# Substitutions in a minibinder against an SMI1/KNR4 family protein

The starting design is a 78-residue minibinder whose two helices, joined by a loop, lie against an SMI1/KNR4 family protein from Streptomycetaceae.

Target sequence: MGEGERETWTTEEFGTSHEGAVGVLLADGSVPAPVFFDMSSGGGGQTVSQWSTYNGRYPRVPRAAALRAVCSCGWTGPAHELDWDQIGDQALAEAAGGTADTCAQNWDTHTSEVDRSAIPLPETFTELLAQLVTEIETLAKTSPLAALRAARQLEVTAARVAYWPAHEARQDTDPEEAANALGLDEDAARKLMARFGDWSPYR

Starting binder: MSSKDAITPEQMALLLKDLEAAAKSFLRRKLMQLEKEKKRSKTFSALIDKMKKAQIKKELPSFIQFHLSLIYYFYNAN

Computed backbone of the complex, before any changes:
Amino acid sequence: MGEGERETWTTEEFGTSHEGAVGVLLADGSVPAPVFFDMSSGGGGQTVSQWSTYNGRYPRVPRAAALRAVCSCGWTGPAHELDWDQIGDQALAEAAGGTADTCAQNWDTHTSEVDRSAIPLPETFTELLAQLVTEIETLAKTSPLAALRAARQLEVTAARVAYWPAHEARQDTDPEEAANALGLDEDAARKLMARFGDWSPYR
Amino acid sequence: MSSKDAITPEQMALLLKDLEAAAKSFLRRKLMQLEKEKKRSKTFSALIDKMKKAQIKKELPSFIQFHLSLIYYFYNAN
């Protein structure tokens, strides 16, 4: 479906469980196929689904009727219709750049809602984590090795303290519920719980 | 190559403009994302800027290569 190359967006926490992009809708409401071009008589081709490609001005390139944010989780944002009388002969990427920016903002809102729907953490934890990040970043300005050591200690500590919660969640929590609580897809959530749940504190 | 894919000189000129516009549009959104990340980390803003600009440069050649492929394809069709 979105198999062609295109601009995509992710966040660090949710990774590819929420990968956003600008999606195209044709006049009939369908999603166009990615565009394939054979780069020569014997060479490989390139498959592209970048929204700015769909201007209807070249052979086999359909014209976008609307743009919308889409996400790998299946979420889609509101459609923003394109006014081709206003676009005229302009490059679609130029004429609809603002519409694409709006799509990116729609996706930012979507990931904020994913964050709010995930299992909440105590505000004090969030504040402590932000303070640790600030301290490591400050330390890195004068002592990169000390900052690296601090980050390594955080990595080791996270693995150690997550062992029993991951083990228990994997056994006692419905996979879909766990995924929703973490803001991940089920496969990503399963892999996270397996990674921490297999780590023994008595190594 | 196929004669049904032939384009006019005017369409070729538009394809070149499409390449420039697509690169600028992609760069603008990546720079907007970079500015958001710099605001989140004042301590590292200069390093984030350098690292993200290097990442954007890598992605920009790939994106431009797509549009060069379009130009090459339509050139061979003519």
């Amino acid at each position: 479906m979105g198999e062609g190359e295109r601009e995509t967006w992710t966040t660090e926490e949710f990774g590819t469980s929420h990968e956003g992009a600008v999606g195209v809708l044709l006049a009939d409401g369908s999603v166009p196929a990615p565009v394939f071009f054979d780069m020569s008589s014997g060479g490989g081709g390139q498959t592209v689904s970048q929204w700015s490609t769909y201007n209807g001005r070249y052979p086999r390139v359909p014209r976008a009727a609307a743009l919308r944010a889409v996400c790998s989780c299946g979420w889609t944002g509101p459609a923003h219709e394109l006014d081709w009388d206003q676009i005229g002969d302009q490059a679609l990427a130029e004429a609809a750049g603002g519409t694409a920016d709006t799509c990116a903002q729609n996706w930012d809102t979507h990931t904020s809602e994913v964050d709010r729907s995930a299992i909440p953490l105590p505000e004090t934890f969030t504040e402590l984590l932000a303070q640790l990040v600030t301290e490591i970043e400050t330390l890195a300005k004068t002592s990169p090795l000390a900052a690296l050591r601090a980050a390594r200690q955080l990595e080791v500590t996270a693995a150690r303290v997550a062992y029993w919660p991951a083990h228990e969640a994997r056994q006692d929590t419905d996979p879909e519920e766990a995924a929703n609580a973490l803001g991940l897809d089920e496969d990503a959530a399963r892999k996270l719980m397996a990674r921490f749940g297999d780590w023994s504190p008595y190594r | 190559m196929s004669s049904k894919d032939a384009i006019t000189p005017e369409q070729m000129a538009l394809l070149l403009k499409d390449l420039e516009a697509a690169a600028k549009s992609f760069l603008r959104r990546k720079l907007m994302q970079l500015e958001k990340e710099k605001k989140r980390s004042k301590t590292f803003s200069a390093l984030i800027d350098k690292m993200k600009k290097a990442q954007i440069k890598k992605e920009l050649p790939s994106f431009i290569q797509f549009h060069l492929s379009l130009i090459y394809y339509f050139y061979n069709a003519n």

Helix 1 runs from target R57 and Y58 toward an acidic surface, where binder R28, R29 and K36 form salt bridges among target E7, D101 and D108. The connecting loop rests near target E137. Helix 2 brings binder F66, L70 and F74 onto a largely hydrophobic patch around target F37.

All structures and changes in binding described here come from computational prediction, with nothing measured in the lab. Each round modifies the parent, meaning the best design so far.

## Round 1

Changing L to R at position 14, D to L at position 18 and S to E at position 62 is predicted to diminish binding greatly. In the parent, D18 hydrogen-bonds to target N55 and Y58, and S62 to target E5. Leucine cannot make those bonds, and glutamate may repel target E5. The variant cannot be placed reliably, so these remain inferences, and the parent stays.

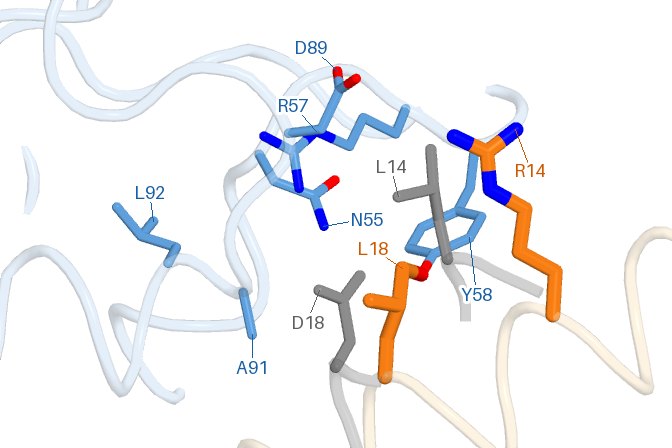
D to L at position 18 and L to R at position 14 near target N55, R57 and Y58, with old side chains gray, new ones orange and target residues blue. Here and below, any dashes link polar atoms that lie close in one sampled model; a bond that most other predictions lack is treated as absent in the text.

## Round 2

With T to H at position 43, predicted binding is essentially unchanged. The loop threonine rests against target E137 and K141, whereas histidine only grazes target T134 and E137. Contacts gained elsewhere may offset that looser fit. Threonine is kept.

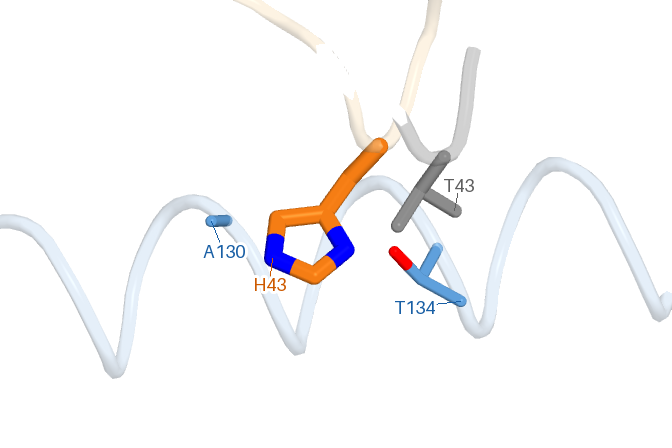
T to H at position 43 near target A130 and T134, with the old binder overlaid on the new pose.

## Round 3

Substituting I to T at position 48 is predicted to boost binding greatly. This helix 2 isoleucine has no consistent target contact, and threonine only brushes target E137, but the binder shifts. Binder A21 now meets target E94 and binder Q33 meets target W107, while binder K36 loses its salt bridge to target D108. The benefit probably comes from this reseating. The variant becomes the parent.

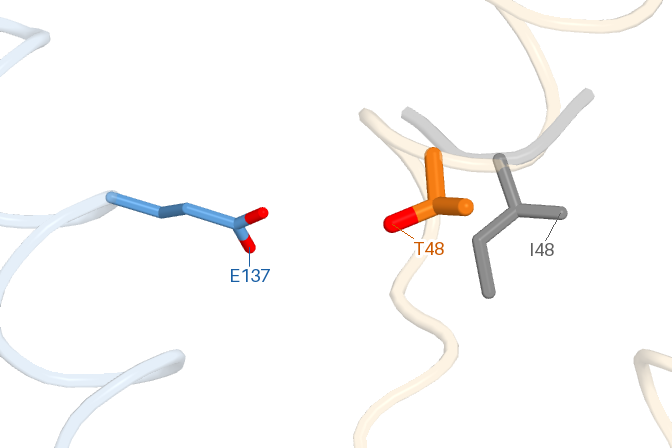
I to T at position 48 beside target E137, with the old binder overlaid on the new pose.

## Round 4

The variant with R to F at position 29, T to H at position 48 and F to K at position 66 is expected to be a much weaker binder. Binder F29 reaches target W9 and W51 but gives up arginine's salt bridges to target E7 and D101. Binder K66 pairs with target E5 but leaves target V48, and binder H48 makes only glancing contact. Either trade could be costly, as could losing T48, so the parent stands.

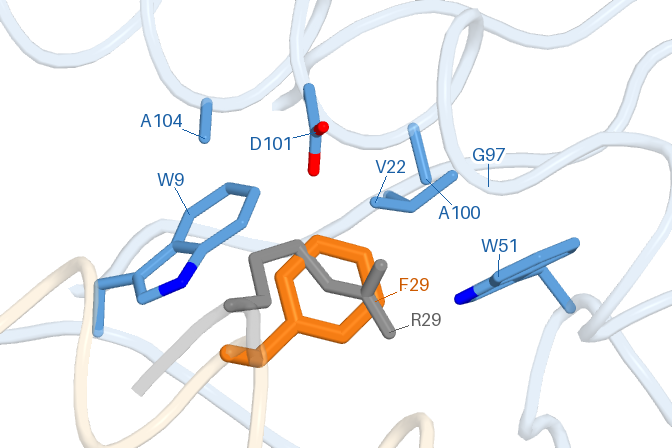
R to F at position 29 among target W9, V22, W51 and A100.

## Round 5

After D to N at position 5, R to G at position 29 and Q to P at position 33, predicted affinity decreases sharply. No dependable bound arrangement emerges. The substitutions remove charges that pair with target R60, E7 and D101, along with the glutamine lying against target W9 and W107. Glycine and proline may also destabilize helix 1. None is kept.

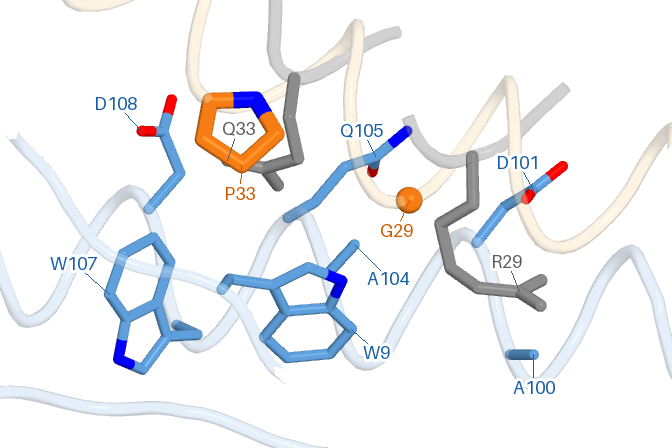
R to G at position 29 and Q to P at position 33 near target W9, D101 and W107.

## Round 6

Changing S to N at position 69 is expected neither to help nor to hurt. Both small polar side chains sit against target M39, and the amide finds no new partner. Serine stays.

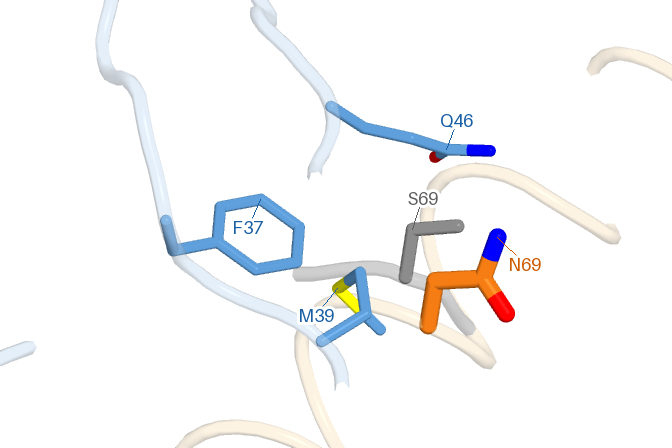
S to N at position 69 near target F37, M39 and Q46.

## Round 7

With F to P at position 26, R to K at position 29 and Y to F at position 73, predicted binding is far weaker. The parent's F26 and R29 both lie against target E7, while its Y73 has no persistent contact. Lysine preserves the charge, making proline within helix 1 a plausible culprit, but the variant's placement is too uncertain to tell. The parent is retained.

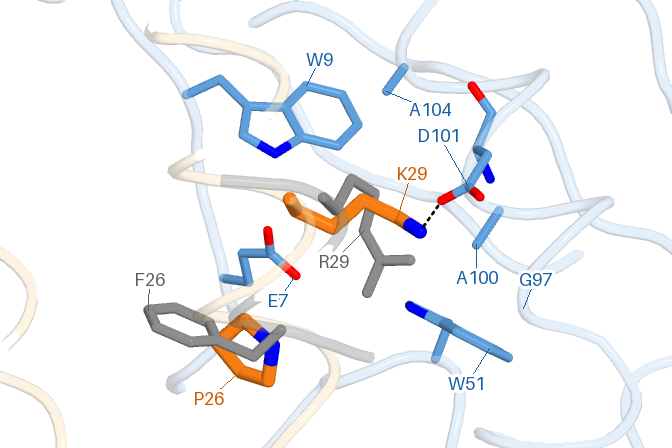
R to K at position 29 and F to P at position 26 near target E7, W9 and D101.

## Round 8

Combining K to A at position 17, K to E at position 42 and F to D at position 66 is expected to hurt considerably. The binder shifts, and its residue 42 leaves target T126. Where binder F66 covers target E5 and V48, aspartate merely skims target Q46. All three substitutions make the binder more negative, which probably suits this acidic target poorly. They are dropped.

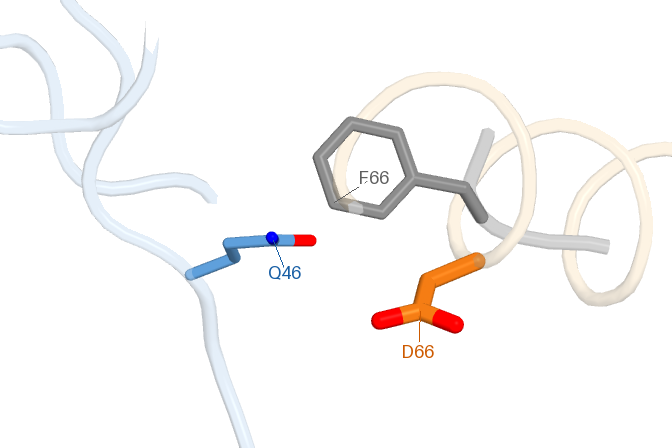
F to D at position 66 beside target Q46, with the old binder overlaid on the new pose.

## Round 9

With R to L at position 29, predicted affinity increases. Leucine forfeits the salt bridges to target E7 and D101 but still nestles against both, as well as target W9 and A100. Binder Q11 and L15 also gain contacts with target Y58. The site is partly nonpolar, so a compact, helix-favoring side chain can apparently make up for the missing charge. L29 is carried forward.

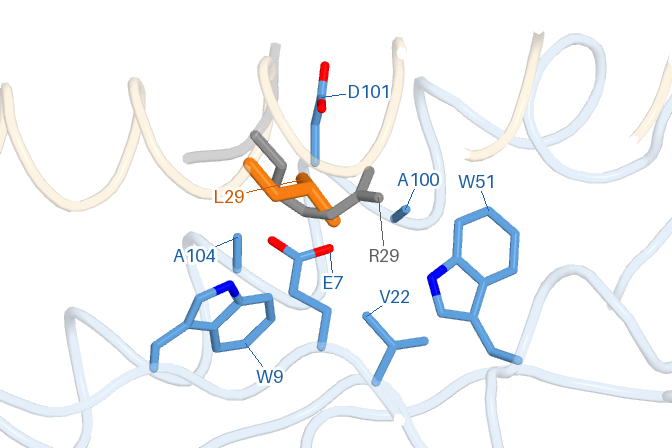
R to L at position 29 among target E7, W9, A100 and D101.

## Round 10

Together, R to Q at position 28, K to N at position 52 and Y to H at position 73 are predicted to diminish binding substantially. Position 28 trades its salt bridge with target D101 for a hydrogen bond, and position 52 loses its bridge to target E12. Binder Y73, which in this parent contacts target F37, D38 and R60, gives way to a histidine facing target M39 and S41. Lost charge pairing and aromatic packing may both contribute. The parent stays.

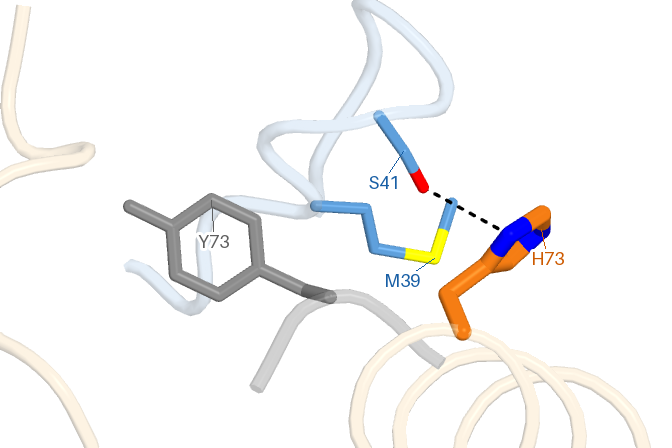
Y to H at position 73 near target M39 and S41, with the old binder overlaid on the new pose.

## Round 11

A design carrying A to P at position 22, R to H at position 40 and F to L at position 66 is expected to be a far weaker binder. It has no trustworthy docked structure and is set aside. Proline may distort helix 1, histidine is unlikely to maintain the salt bridge to target D108, and leucine offers less surface to target E5, Q46 and V48.

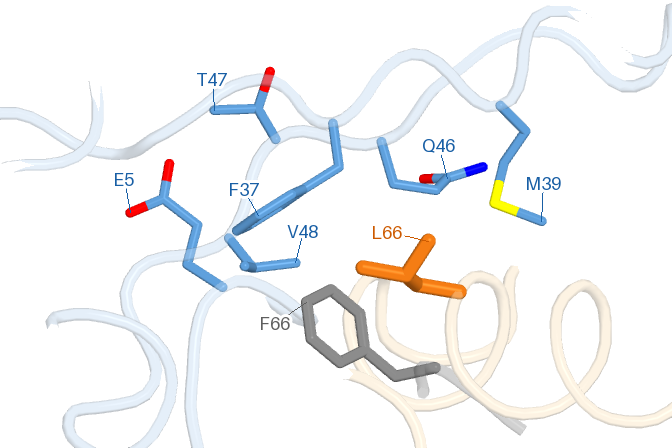
F to L at position 66 near target E5, Q46 and V48.

## Round 12

Substituting M to F at position 12 leaves predicted affinity about level. Neither side chain engages the target consistently, so the ring seems to have nothing to bury against. Methionine remains.

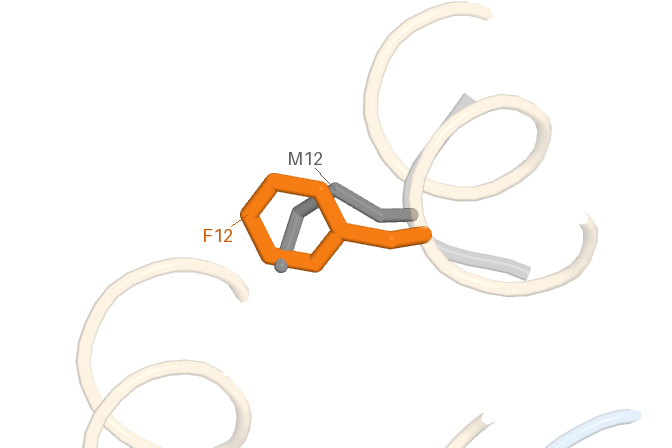
M to F at position 12, with no target residue close enough to draw.

## Round 13

With L to R at position 29, L to N at position 47 and P to A at position 61, predicted binding is much stronger. The restored arginine bridges target E7 and D101 and hydrogen-bonds to the backbone of target G97. Elsewhere, binder D18 swaps its hydrogen bond to target Y58 for a salt bridge with target R57.

Position 47 stays against target E137, and position 61 has no lasting contact before or after. Removing proline may let helix 2 form more regularly, though this round cannot apportion the credit. All three substitutions enter the new parent.

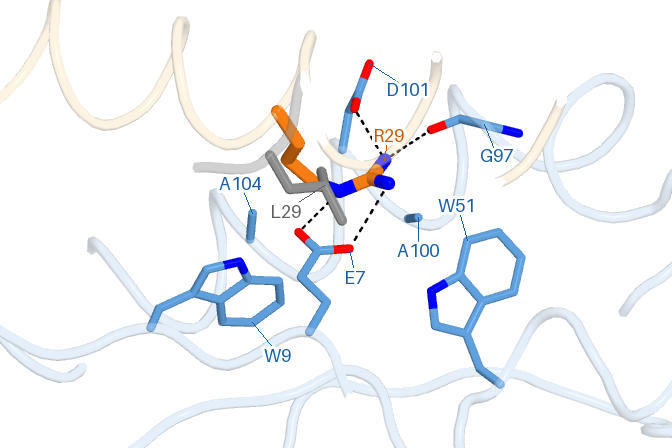
L to R at position 29 among target E7, G97, A100 and D101.

## Round 14

Changing L to M at position 14 makes little difference to predicted binding. Both lean on target R57, suggesting that either medium-sized hydrophobic side chain serves. Leucine is kept.

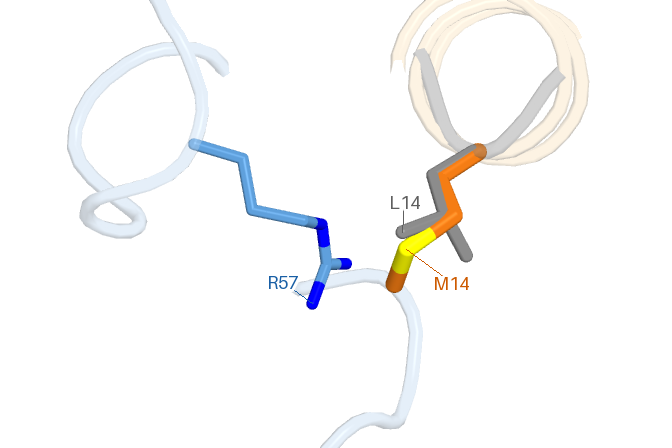
L to M at position 14 beside target R57.

## Round 15

On reverting N to L at position 47, predicted affinity holds roughly steady, and the parent keeps N47. Both residues touch target E137. Asparagine therefore seems unnecessary for the gain in round 13. Since leucine outperformed arginine at position 29 in round 9, the likely source is binder A61, alone or together with R29.

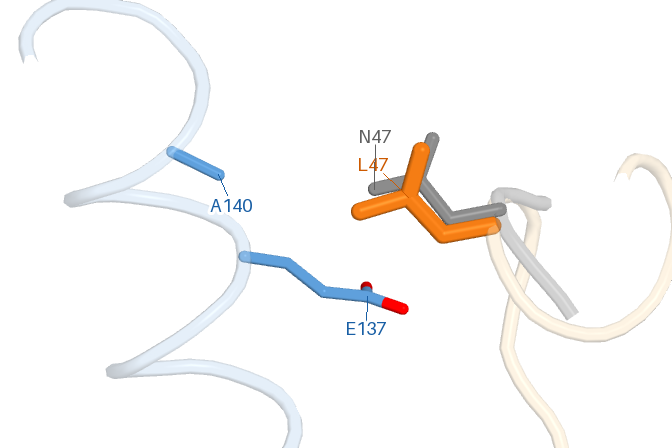
N to L at position 47 near target E137 and A140.

## Round 16

The variant with R to K at position 28 is expected to bind about as well as the parent. Lysine preserves the salt bridge to target D101, so charge may matter more than shape here. Arginine stays.

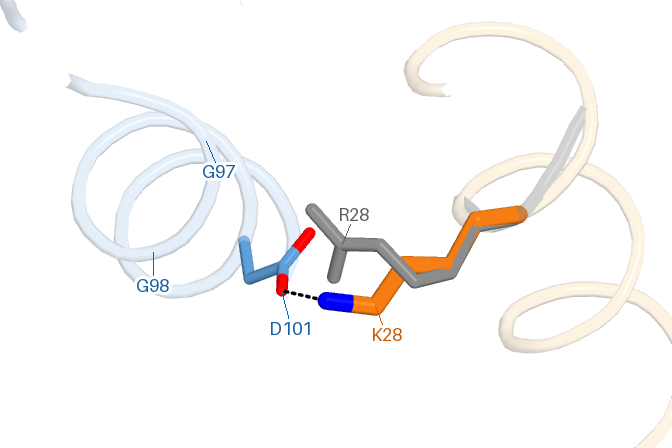
R to K at position 28 near target G97, G98 and D101.

## Round 17

With F to L at position 26, predicted binding is much the same. Leucine lies against target E7 as phenylalanine does, suggesting that the ring is dispensable. The parent is unchanged.

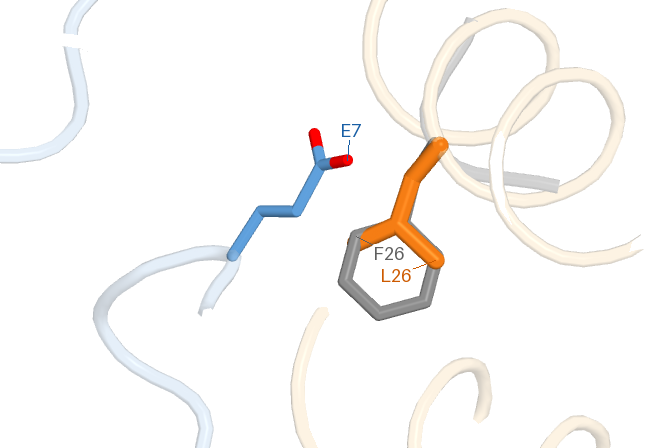
F to L at position 26 beside target E7.

## The best design

The best design comes from round 13 and is expected to be a much stronger binder than the start, with a confidently modelled interface. Its net substitutions are L to N at position 47, I to T at position 48 and P to A at position 61.

Final binder: MSSKDAITPEQMALLLKDLEAAAKSFLRRKLMQLEKEKKRSKTFSANTDKMKKAQIKKELASFIQFHLSLIYYFYNAN

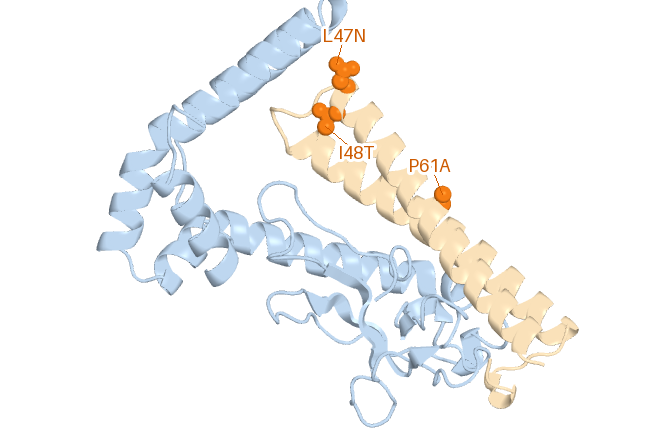
The final complex, with the target pale blue, the binder pale orange and side chains that differ from the start as orange spheres.

## What this target wants

The predictions favor positive side chains facing the target's acidic surface. Binder R28 and R29 pair with target D101, R29 also with target E7, R40 with target D108, K42 with target E123 and E127, and K52 with target E12. Lysine also serves at position 28, and leucine is favored at position 29 in an earlier parent. The charges reverse at binder D5 and D18, which meet target R60 and R57.

They also favor large hydrophobic or aromatic residues on helix 2, where binder F66, L70, Y73 and F74 cover the patch formed by target F37, M39, V48 and Y58. Residues with little direct contact matter too: threonine at position 48 brings a large predicted gain, and alanine at position 61 probably contributes. Binder positions 12, 14, 26, 43, 47 and 69 tolerate the single substitutions tried.

The predictions argue against proline within helix 1, stripping several salt bridges at once, and smaller or charged replacements for binder F66. Each of these appears only in combined substitutions, so its individual cost remains an inference.